The target is the protein component of bacterial ribonuclease P, the enzyme that trims the 5′ ends of precursor tRNAs. The site spans several strands, the loops beside them and neighbouring helices, on a surface that mixes arginines with small and hydrophobic side chains. The binder is an antibody Fv, and every structure and binding effect described here is computed rather than measured.

Target sequence: MLLVSTIKSSREIDAVFRSAQRSAQPSVIVLASRTPDGRGPEGRVAFVAGKKTGNAVRRNRSKRVLREAVRRTGGPWGGYDIVVIARANTHSATPEGLDHELRRALARLGVAGEPA

Starting Fv: VH: EVKLVESGGGLVKPGGSLKLSCAASGFTFSKYLMSWVRQTPEKRLEWVATINQNGELNYSLDSVKGRFTFFRDNARNTLYLQMSSLRSEDTAMYFCSRIDRLANTSYWGQGTLVTVSS VL: DVLMTQTPLSLPVGLGDQASISCRSSQSLEYDGVPSDVEWYLQKPGQSPKLLIYKTSNRASGVPDRFSGSGSGTDFTLKISRVEAEDLGVYYCFQGFVDPDTFGGGTKLEIK

A model of the two together, with the target as the first chain:
């Protein structure tokens, strides 16, 4: 499955930061909010790696690793805007570890596939 | 009106078993995470478990793993807690809760008392 | 596990007084650009806990404006500007940021 939707504008990312609930895991922090009314049901994901995660090479690697974890775990998630934030050790986490952490964070925030 | 009503509490000897129920009404039960939170006689609150919309256990307190089983019946709008191998430290008021972190709301039942003593 | 330490354990007040309750976490509950997410609950005598404050400083629906929350990092505070009889009970801080979810030990607000 291709990752078909990302949060692209800094304005929309800031809106998620302002309104979102958050969950920290050892290698990732997850923010979640509901998709704003009027924007259709498609979920979106943004990836953030700040200065604390390292130089540009390491930041880019952390984003790639997180993008792959989101893809493996079935994101984007319908009805939700999600920000996935790298931590200092994201670049070195195992794929299995990241998948478990991401699933746990989403579950704690109440993000789930839409039931019938 | 969101309503959560716990039942099944009682007095039981150590090593015994109980099954708690929580009847939910006033909302679409199957769309929400549901939790058990307990309050000890010392008034400490402990988050016991969270069960997701699909009936999967998202979290349980380490001290109850292997002794407590958590499940829900979305067709009957009911959350369950099967307790076994009960210990005196499990004595508590057990609350059923719908805590919606995305909506910043929380609803709690009135609780059901479990007393484990010889 | 994140330990949430509340002080004081018991807070006797006169009606109309200001009250202040402290909650300190064993590790930072703050990340750059992400608001802290400490909640406060009030359990009145004979009742279940009710949400007062979420995201450190936002009042839940129906909560009077005499309640205010603040803090960042490891230090969080709930203030009641003019205590009323209906405010009596046990106050709990709570964090759901770091797994597992943990409550503070409680602060009993009672008449002096």
């Amino acid at each position: 499955m291709l990752l078909v939707s990302t949060i692209k504008s800094s304005r929309e990312i800031d809106a998620v930061f302002r309104s979102a609930q958050r969950s920290a895991q050892p290698s990732v922090i997850v923010l979640a909010s509901r998709t704003p009314d009027g924007r259709g049901p498609e979920g979106r994901v943004a990836f953030v790696a700040g200065k604390k995660t390292g130089n540009a090479v390491r930041r880019n690697r952390s984003k790639r690793v997180l993008r792959e974890a989101v893809r493996r775990t079935g994101g984007p998630w319908g009805g939700y805007d999600i920000v996935v934030i790298a931590r200092a050790n994201t670049h070195s986490a195992t794929p299995e570890g990241l998948d478990h952490e991401l699933r746990r964070a989403l579950a704690r925030l109440g993000v789930a596939g839409e039931p019938a | 009106e969101v309503k959560l009503v716990e039942s099944g509490g009682g007095l039981v000897k150590p090593g015994g078993s109980l099954k708690l129920s929580c009847a939910a009404s006033g909302f679409t039960f199957s769309k929400y995470l549901m939790s058990w939170v307990r309050q000890t006689p010392e008034k400490r609150l402990e988050w016991v478990a969270t069960i997701n919309q699909n009936g999967e256990l998202n979290y349980s307190l380490d001290s109850v793993k292997g002794r407590f089983t958590f499940f829900r019946d979305n067709a009957r709008n009911t959350l369950y807690l099967q307790m076994s191998s009960l210990r005196s430290e499990d004595t508590a008021m057990y609350f059923c809760s719908r805590i919606d972190r995305l909506a910043n709301t929380s609803y709690w039942g009135q609780g059901t008392l479990v007393t484990v003593s010889s | 596990d994140v330990l949430m330490t509340q002080t004081p354990l018991s807070l006797p007040v006169g009606l109309g007084d200001q009250a202040s309750i402290s909650c300190r976490s064993s590790q930072s509950l703050e990340y750059d650009g992400v608001p802290s997410d400490v909640e406060w609950y009030l359990q009145k005598p004979g009742q279940s806990p009710k949400l007062l404050i979420y995201k450190t400083s936002n009042r839940a629906s129906g909560v009077p404006d005499r309640f205010s929350g603040s803090g960042s990092g490891t230090d969080f505070t709930l203030k009641i500007s003019r205590v009323e009889a209906e405010d009596l009970g046990v106050y709990y801080c709570f964090q759901g940021f770091v797994d597992p979810d943990t409550f503070g030990g409680g602060t009993k607000l009672e008449i002096k």

Residues are numbered sequentially along each chain, not by an antibody numbering scheme. Binder residues always carry VH or VL, and those without a chain label belong to the target.

In the starting model, CDR-H3 lies against Gln21, and CDR-L1 runs past Phe17 and Arg22 to Ile85. CDR-L3 sits along the strand from Arg22 to Ala24 and brings aspartates up to Arg104 and Arg108, while CDR-H2 meets Ala107 on the same helix. Each design is built from the running best and compared with it.

We begin with VH N58L, in CDR-H2, which is predicted to improve affinity for the target. VH Asn58 rests against Ala107 and hydrogen bonds to its backbone. The leucine gives up that bond but stays against Ala107, and its own backbone bonds to Arg104. A nonpolar side chain plausibly suits the alanine's methyl group and costs less to take out of water. Contacts also shift in VL, where CDR-L1 loses some of its hold on Phe17 and Arg22, so the effect may not be purely local. This design becomes the running best.

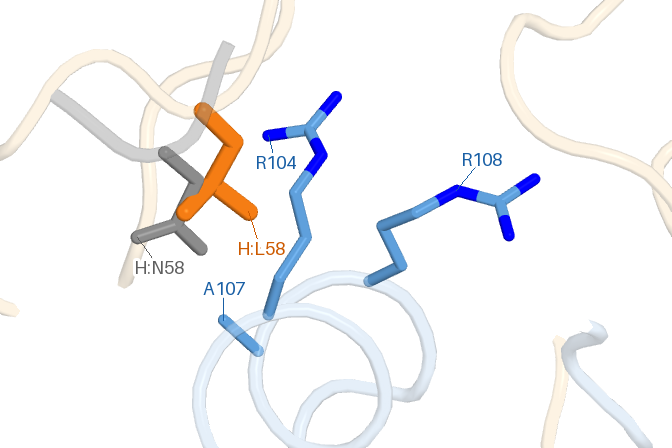
VH N58L beside Arg104, Ala107 and Arg108, with the old side chain in gray, the new one in orange and target residues in blue. Here and below, any dashes link polar atoms that lie close in one sampled model; the text goes by what most predictions agree on, which may be fewer bonds.

If we introduce VH N104Y, in CDR-H3, the model expects tighter binding. The asparagine hydrogen bonds to Gln21, whereas the tyrosine lies against it. An aromatic ring offers a broad surface to a glutamine, which may be worth more than a hydrogen bond that water could also supply. Elsewhere, VL Val34 regains Phe17, VH Leu102 settles against Gln21, and VL Asp99 bonds to Gln25. The tyrosine is carried forward alongside VH Leu58.

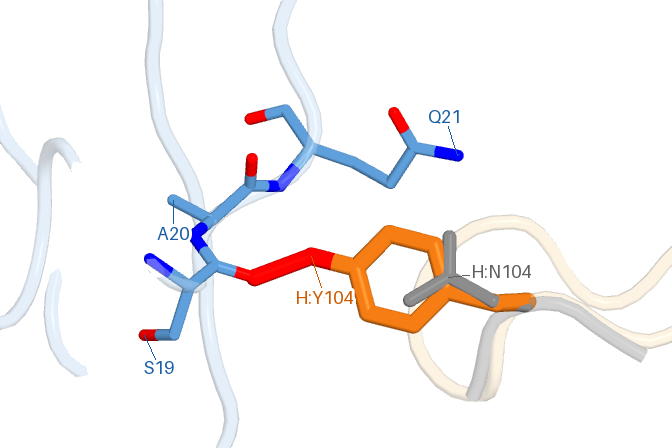
VH N104Y with Ser19, Ala20 and Gln21.

For VH L58D, the prediction is a large setback. The aspartate forms salt bridges with Arg104 and Arg108, but the leucine's contact with Ala107 and its backbone bond to Arg104 disappear. CDR-H3 suffers too, losing the salt bridge from VH Asp100 to Arg34 and the contacts of VH Leu102 with Gln21 and Arg34. VL aspartates already serve Arg104 and Arg108, so another carboxylate may crowd like charges together and pull the Fv out of position. VH Leu58 stays.

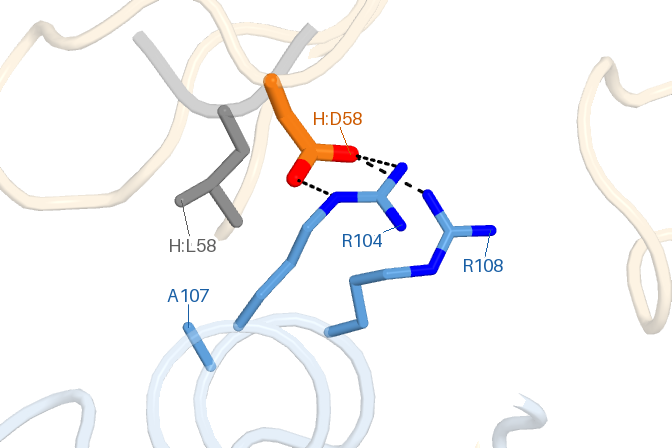
VH L58D with Arg104, Ala107 and Arg108.

VL S36I, in CDR-L1, weakens predicted affinity. Both serine and isoleucine only graze Arg22, so the extra bulk buys no new contact. Meanwhile VL Val34 comes away from Leu31, and the contacts from VH Leu102 to Gln21 and VL Asp99 to Gln25 lapse. The branched side chain may disturb the shape of the loop, and the serine is kept.

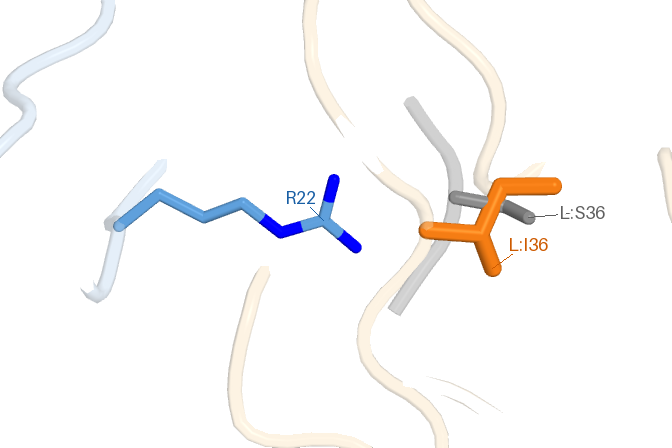
VL S36I next to Arg22.

With VL D32G, also in CDR-L1, we can expect looser binding. The aspartate leans against Lys52, a natural neighbour for an acid. Glycine has no side chain to reach the lysine and merely brushes Phe17. It also allows the backbone more freedom, which could make the loop costlier to order on binding. The edit is dropped.

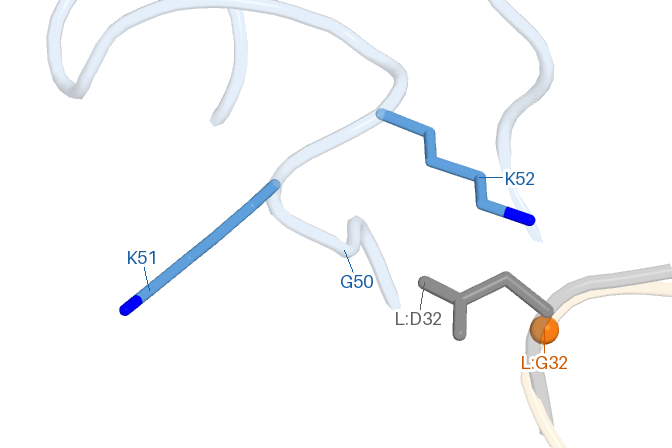
VL D32G with Gly50, Lys51 and Lys52.

The computed verdict on VL D37S is a setback. This CDR-L1 aspartate lies against Arg22 and forms a salt bridge with it, and serine keeps the contact without the charge pairing. Along the loop, VL Tyr31 trades Ile85 and the Ala86 backbone for a hydrogen bond to Arg87, while VL Asp32 gains a salt bridge with Lys52. In this setting the new contacts apparently fail to repay the losses, and the running best is unchanged.

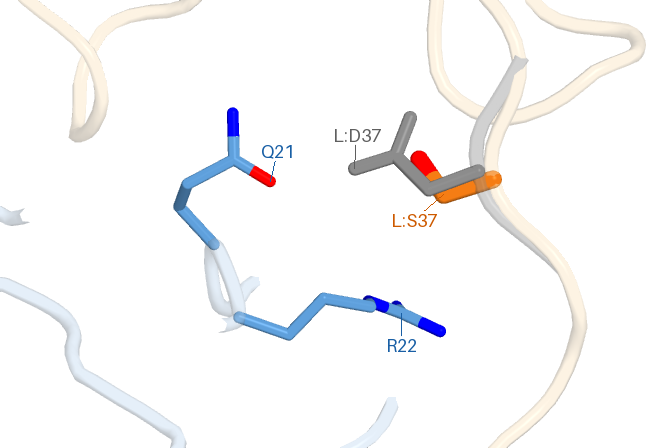
VL D37S with Gln21 and Arg22.

VL F97W, in CDR-L3, is predicted to reduce affinity. The phenylalanine fits against Arg22, Ser23, Ala24 and Ile29, and its backbone hydrogen bonds to that of Ala24. Tryptophan preserves most of this but loses Ser23, and nearby VL Asp99 lets go of Gln25. The larger ring reaches no new residue, which suggests that phenylalanine already fills the space. VL Phe97 remains.

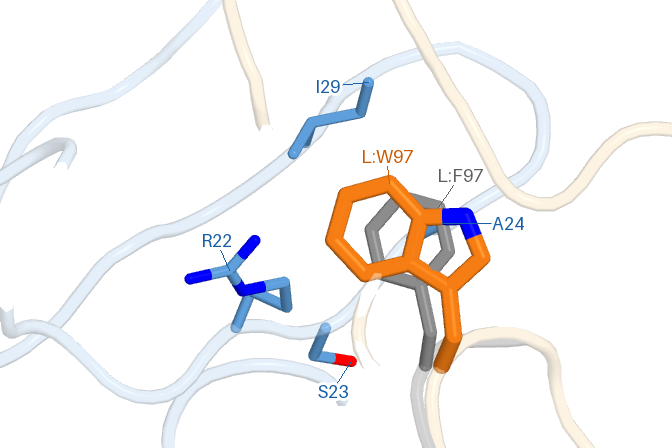
VL F97W among Arg22, Ser23, Ala24 and Ile29.

If we combine VL D32G and VL D37S, the modelled result is looser binding. The Lys52 contact and the Arg22 salt bridge both go, although VL Ser37 still touches Arg22 and now hydrogen bonds to Gln21. VH Arg101 stops leaning on Gln21 and gains a bond to the Arg108 backbone. Each edit is unfavorable alone, and neither rescues the other, so the pair is set aside.

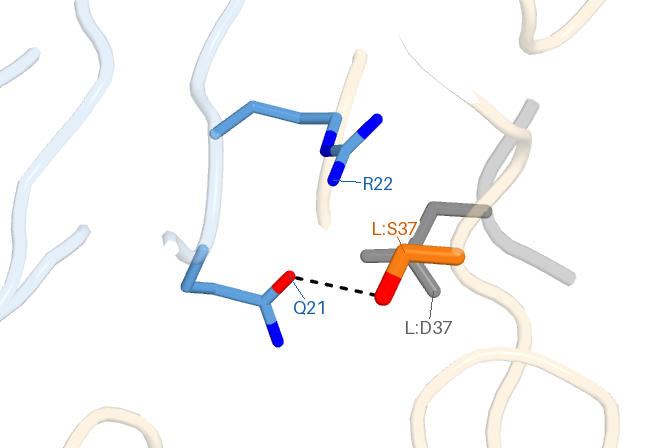
VL D37S, from the paired design, with Gln21 and Arg22.

VH Y104R comes out as a predicted setback. Arginine lies against Gln21 just as tyrosine does, and no other contact changes, so the contacts do not explain the difference. One possibility is that added positive charge is unwelcome on such an arginine-rich surface. The tyrosine keeps its place.

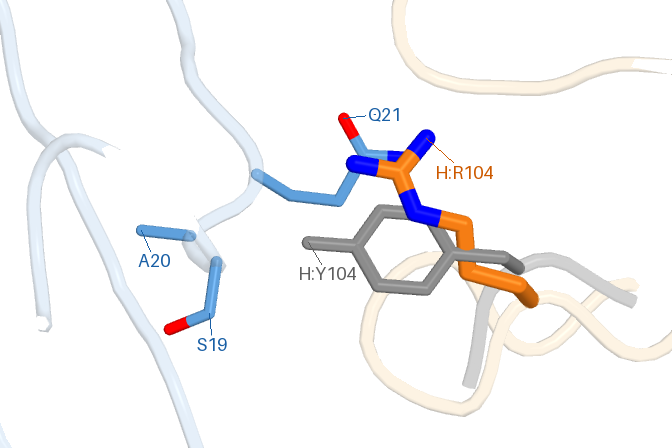
VH Y104R with Ser19, Ala20 and Gln21.

VH R101Q, in CDR-H3, sharply weakens predicted affinity. VH Arg101 rests against Gln21 and bonds to it through the backbone, while sitting close to the like-charged Arg108. Glutamine would remove that repulsion, yet with it the Fv can no longer be placed reliably on the target, leaving no new contacts to interpret. The arginine may help shape CDR-H3 or fill space that a shorter side chain cannot. It is retained.

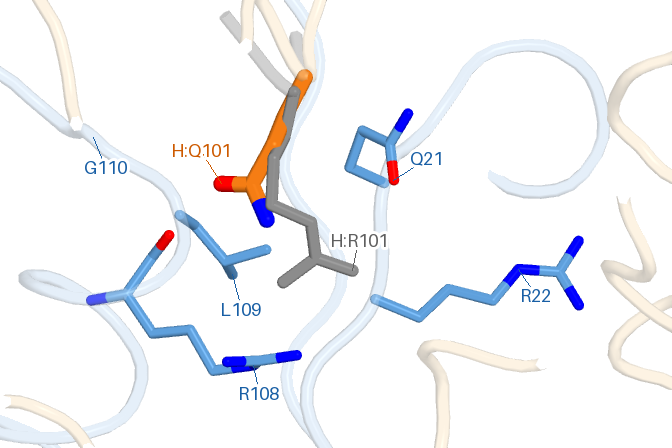
VH R101Q with Gln21, Arg22, Arg108, Leu109 and Gly110.

Introduce VL E39Q together with VL K55S, and the forecast is much looser binding. In the running best, VL Glu39 at the end of CDR-L1 only skims Gln21, while VL Lys55 in CDR-L2 bonds to the Arg18 backbone and lies near the positive charge of Arg22. With both charges removed, the modelled binding mode becomes too uncertain to read. Serine is probably too short to replace the lysine's bond, but the edits come together and neither can be singled out. Both are discarded.

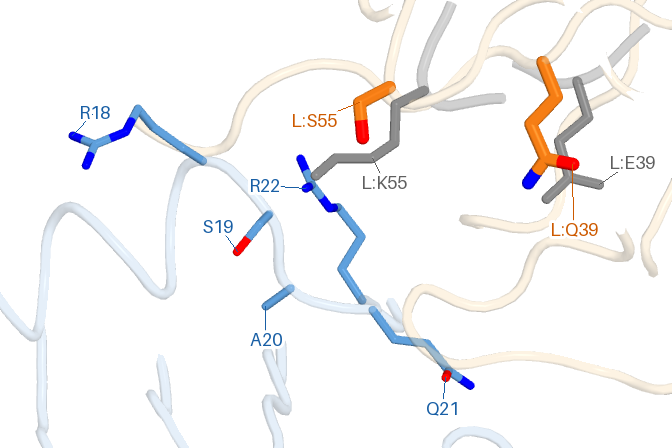
VL K55S and VL E39Q beside the target stretch from Arg18 to Arg22.

For VL D99N, in CDR-L3, the computed outcome is a large setback. The aspartate nestles against Arg104 and Arg108, forms salt bridges with both and hydrogen bonds to Gln25. Asparagine is nearly the same shape but neutral, and with it no dependable arrangement of the complex emerges. Such a conservative swap points to the negative charge as the important feature. VL Asp99 stays.

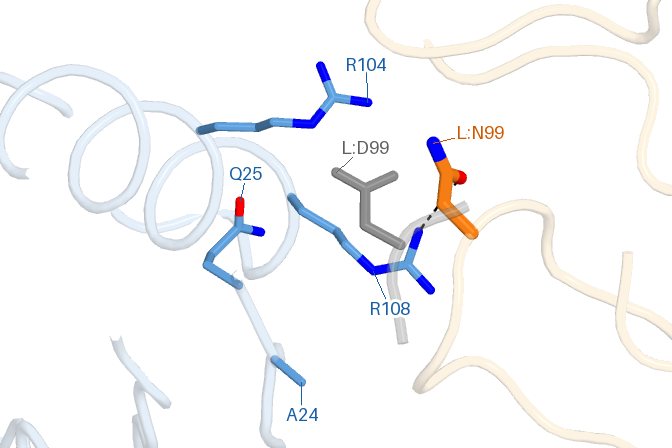
VL D99N with Ala24, Gln25, Arg104 and Arg108.

VH Y104W paired with VL D37E lowers predicted affinity. The tryptophan keeps Gln21, extends to Ala20 and hydrogen bonds to the Ser19 backbone, and the glutamate preserves the salt bridge with Arg22. However, VL Tyr31 loses Ile85 and the Ala86 backbone, and VH Leu102 leaves Gln21. The larger side chains may fit locally while displacing other parts of the interface, though we cannot tell which is responsible. Neither is carried forward.

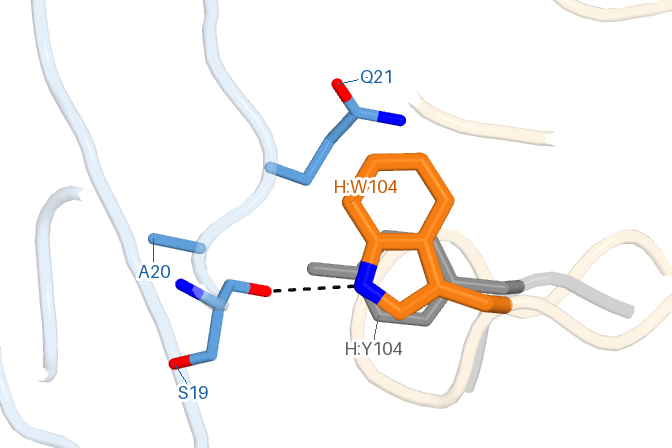
VH Y104W, from the paired design, with Ser19, Ala20 and Gln21.

If we introduce VL G33P along with VL D37S, the model anticipates tighter binding. VL Gly33 scarcely reaches Phe17, whereas the proline sits against it. VL Ser37 again stays beside Arg22 without a salt bridge, VH Arg101 gains contact with Leu109, and VH Leu102 leaves Gln21. Since VL D37S alone is unfavorable on the same background, the proline appears to make the difference, perhaps by covering the phenyl ring and stiffening CDR-L1. It is not tried alone, so whether the serine helps it is unknown. Both edits join the running best.

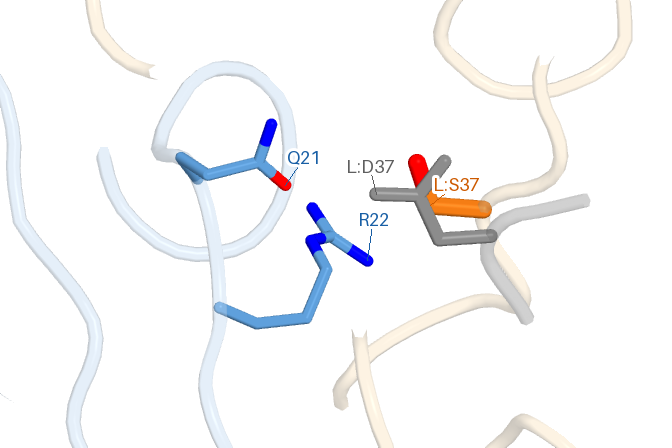
VL D37S, from the design that also carries VL G33P, with Gln21 and Arg22.

VL D99Y is predicted to be a large setback. The tyrosine lies against Arg104 and Arg108 and gains a backbone hydrogen bond with Ala24, but the salt bridges and the bond to Gln25 are gone. VH Leu58 also loses its bond to Arg104, and VH Arg101 parts from Leu109. As with asparagine, a neutral side chain seems unable to stand in for the carboxylate, even one that touches the same arginines. The aspartate is kept.

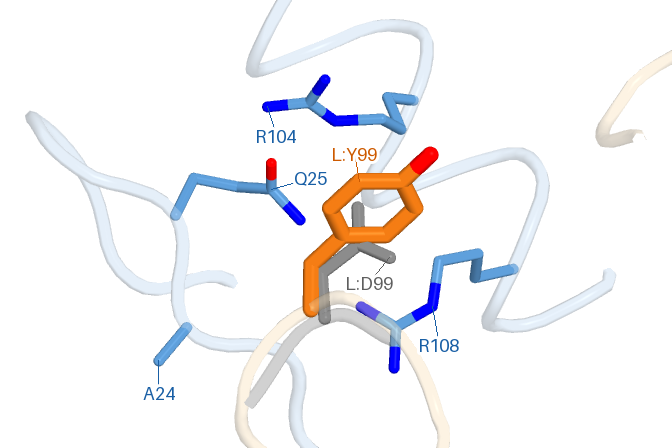
VL D99Y with Ala24, Gln25, Arg104 and Arg108.

The best design overall carries VH N58L, VH N104Y, VL G33P and VL D37S. It is predicted to bind far better than the starting Fv, and its interface is modelled with confidence.

Final Fv: VH: EVKLVESGGGLVKPGGSLKLSCAASGFTFSKYLMSWVRQTPEKRLEWVATINQNGELLYSLDSVKGRFTFFRDNARNTLYLQMSSLRSEDTAMYFCSRIDRLAYTSYWGQGTLVTVSS VL: DVLMTQTPLSLPVGLGDQASISCRSSQSLEYDPVPSSVEWYLQKPGQSPKLLIYKTSNRASGVPDRFSGSGSGTDFTLKISRVEAEDLGVYYCFQGFVDPDTFGGGTKLEIK

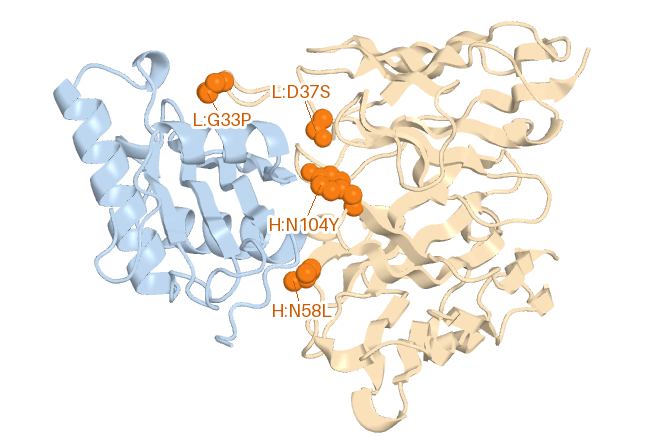
The whole final complex, with the target in pale blue, the binder in pale orange and the side chains that differ from the start as orange spheres.

Against this target, the predictions favor precisely placed charge surrounded by snug, uncharged contacts. Arg104 and Arg108 want an acid at VL 99, accompanied in these models by VL Asp101. The strand from Arg22 to Ala24, together with Ile29, suits VL Phe97. Ala107 is best met by leucine at VH 58, Gln21 by tyrosine at VH 104, and Phe17 by proline at VL 33 beside VL Val34. VH Arg101 is worth preserving despite its like-charged neighbour, as are VL Asp32 and the combination of VL Glu39 and VL Lys55.

The predictions argue against neutralizing VL Asp99, placing an acid at VH 58 or an arginine at VH 104, and enlarging VL Ser36 or VL Phe97. Serine at VL 37 is favored only in the company of VL Pro33. On this arginine-rich surface, a new salt bridge or a bigger side chain is no guarantee of better predicted binding, so each edit needs judging by what happens across the whole interface.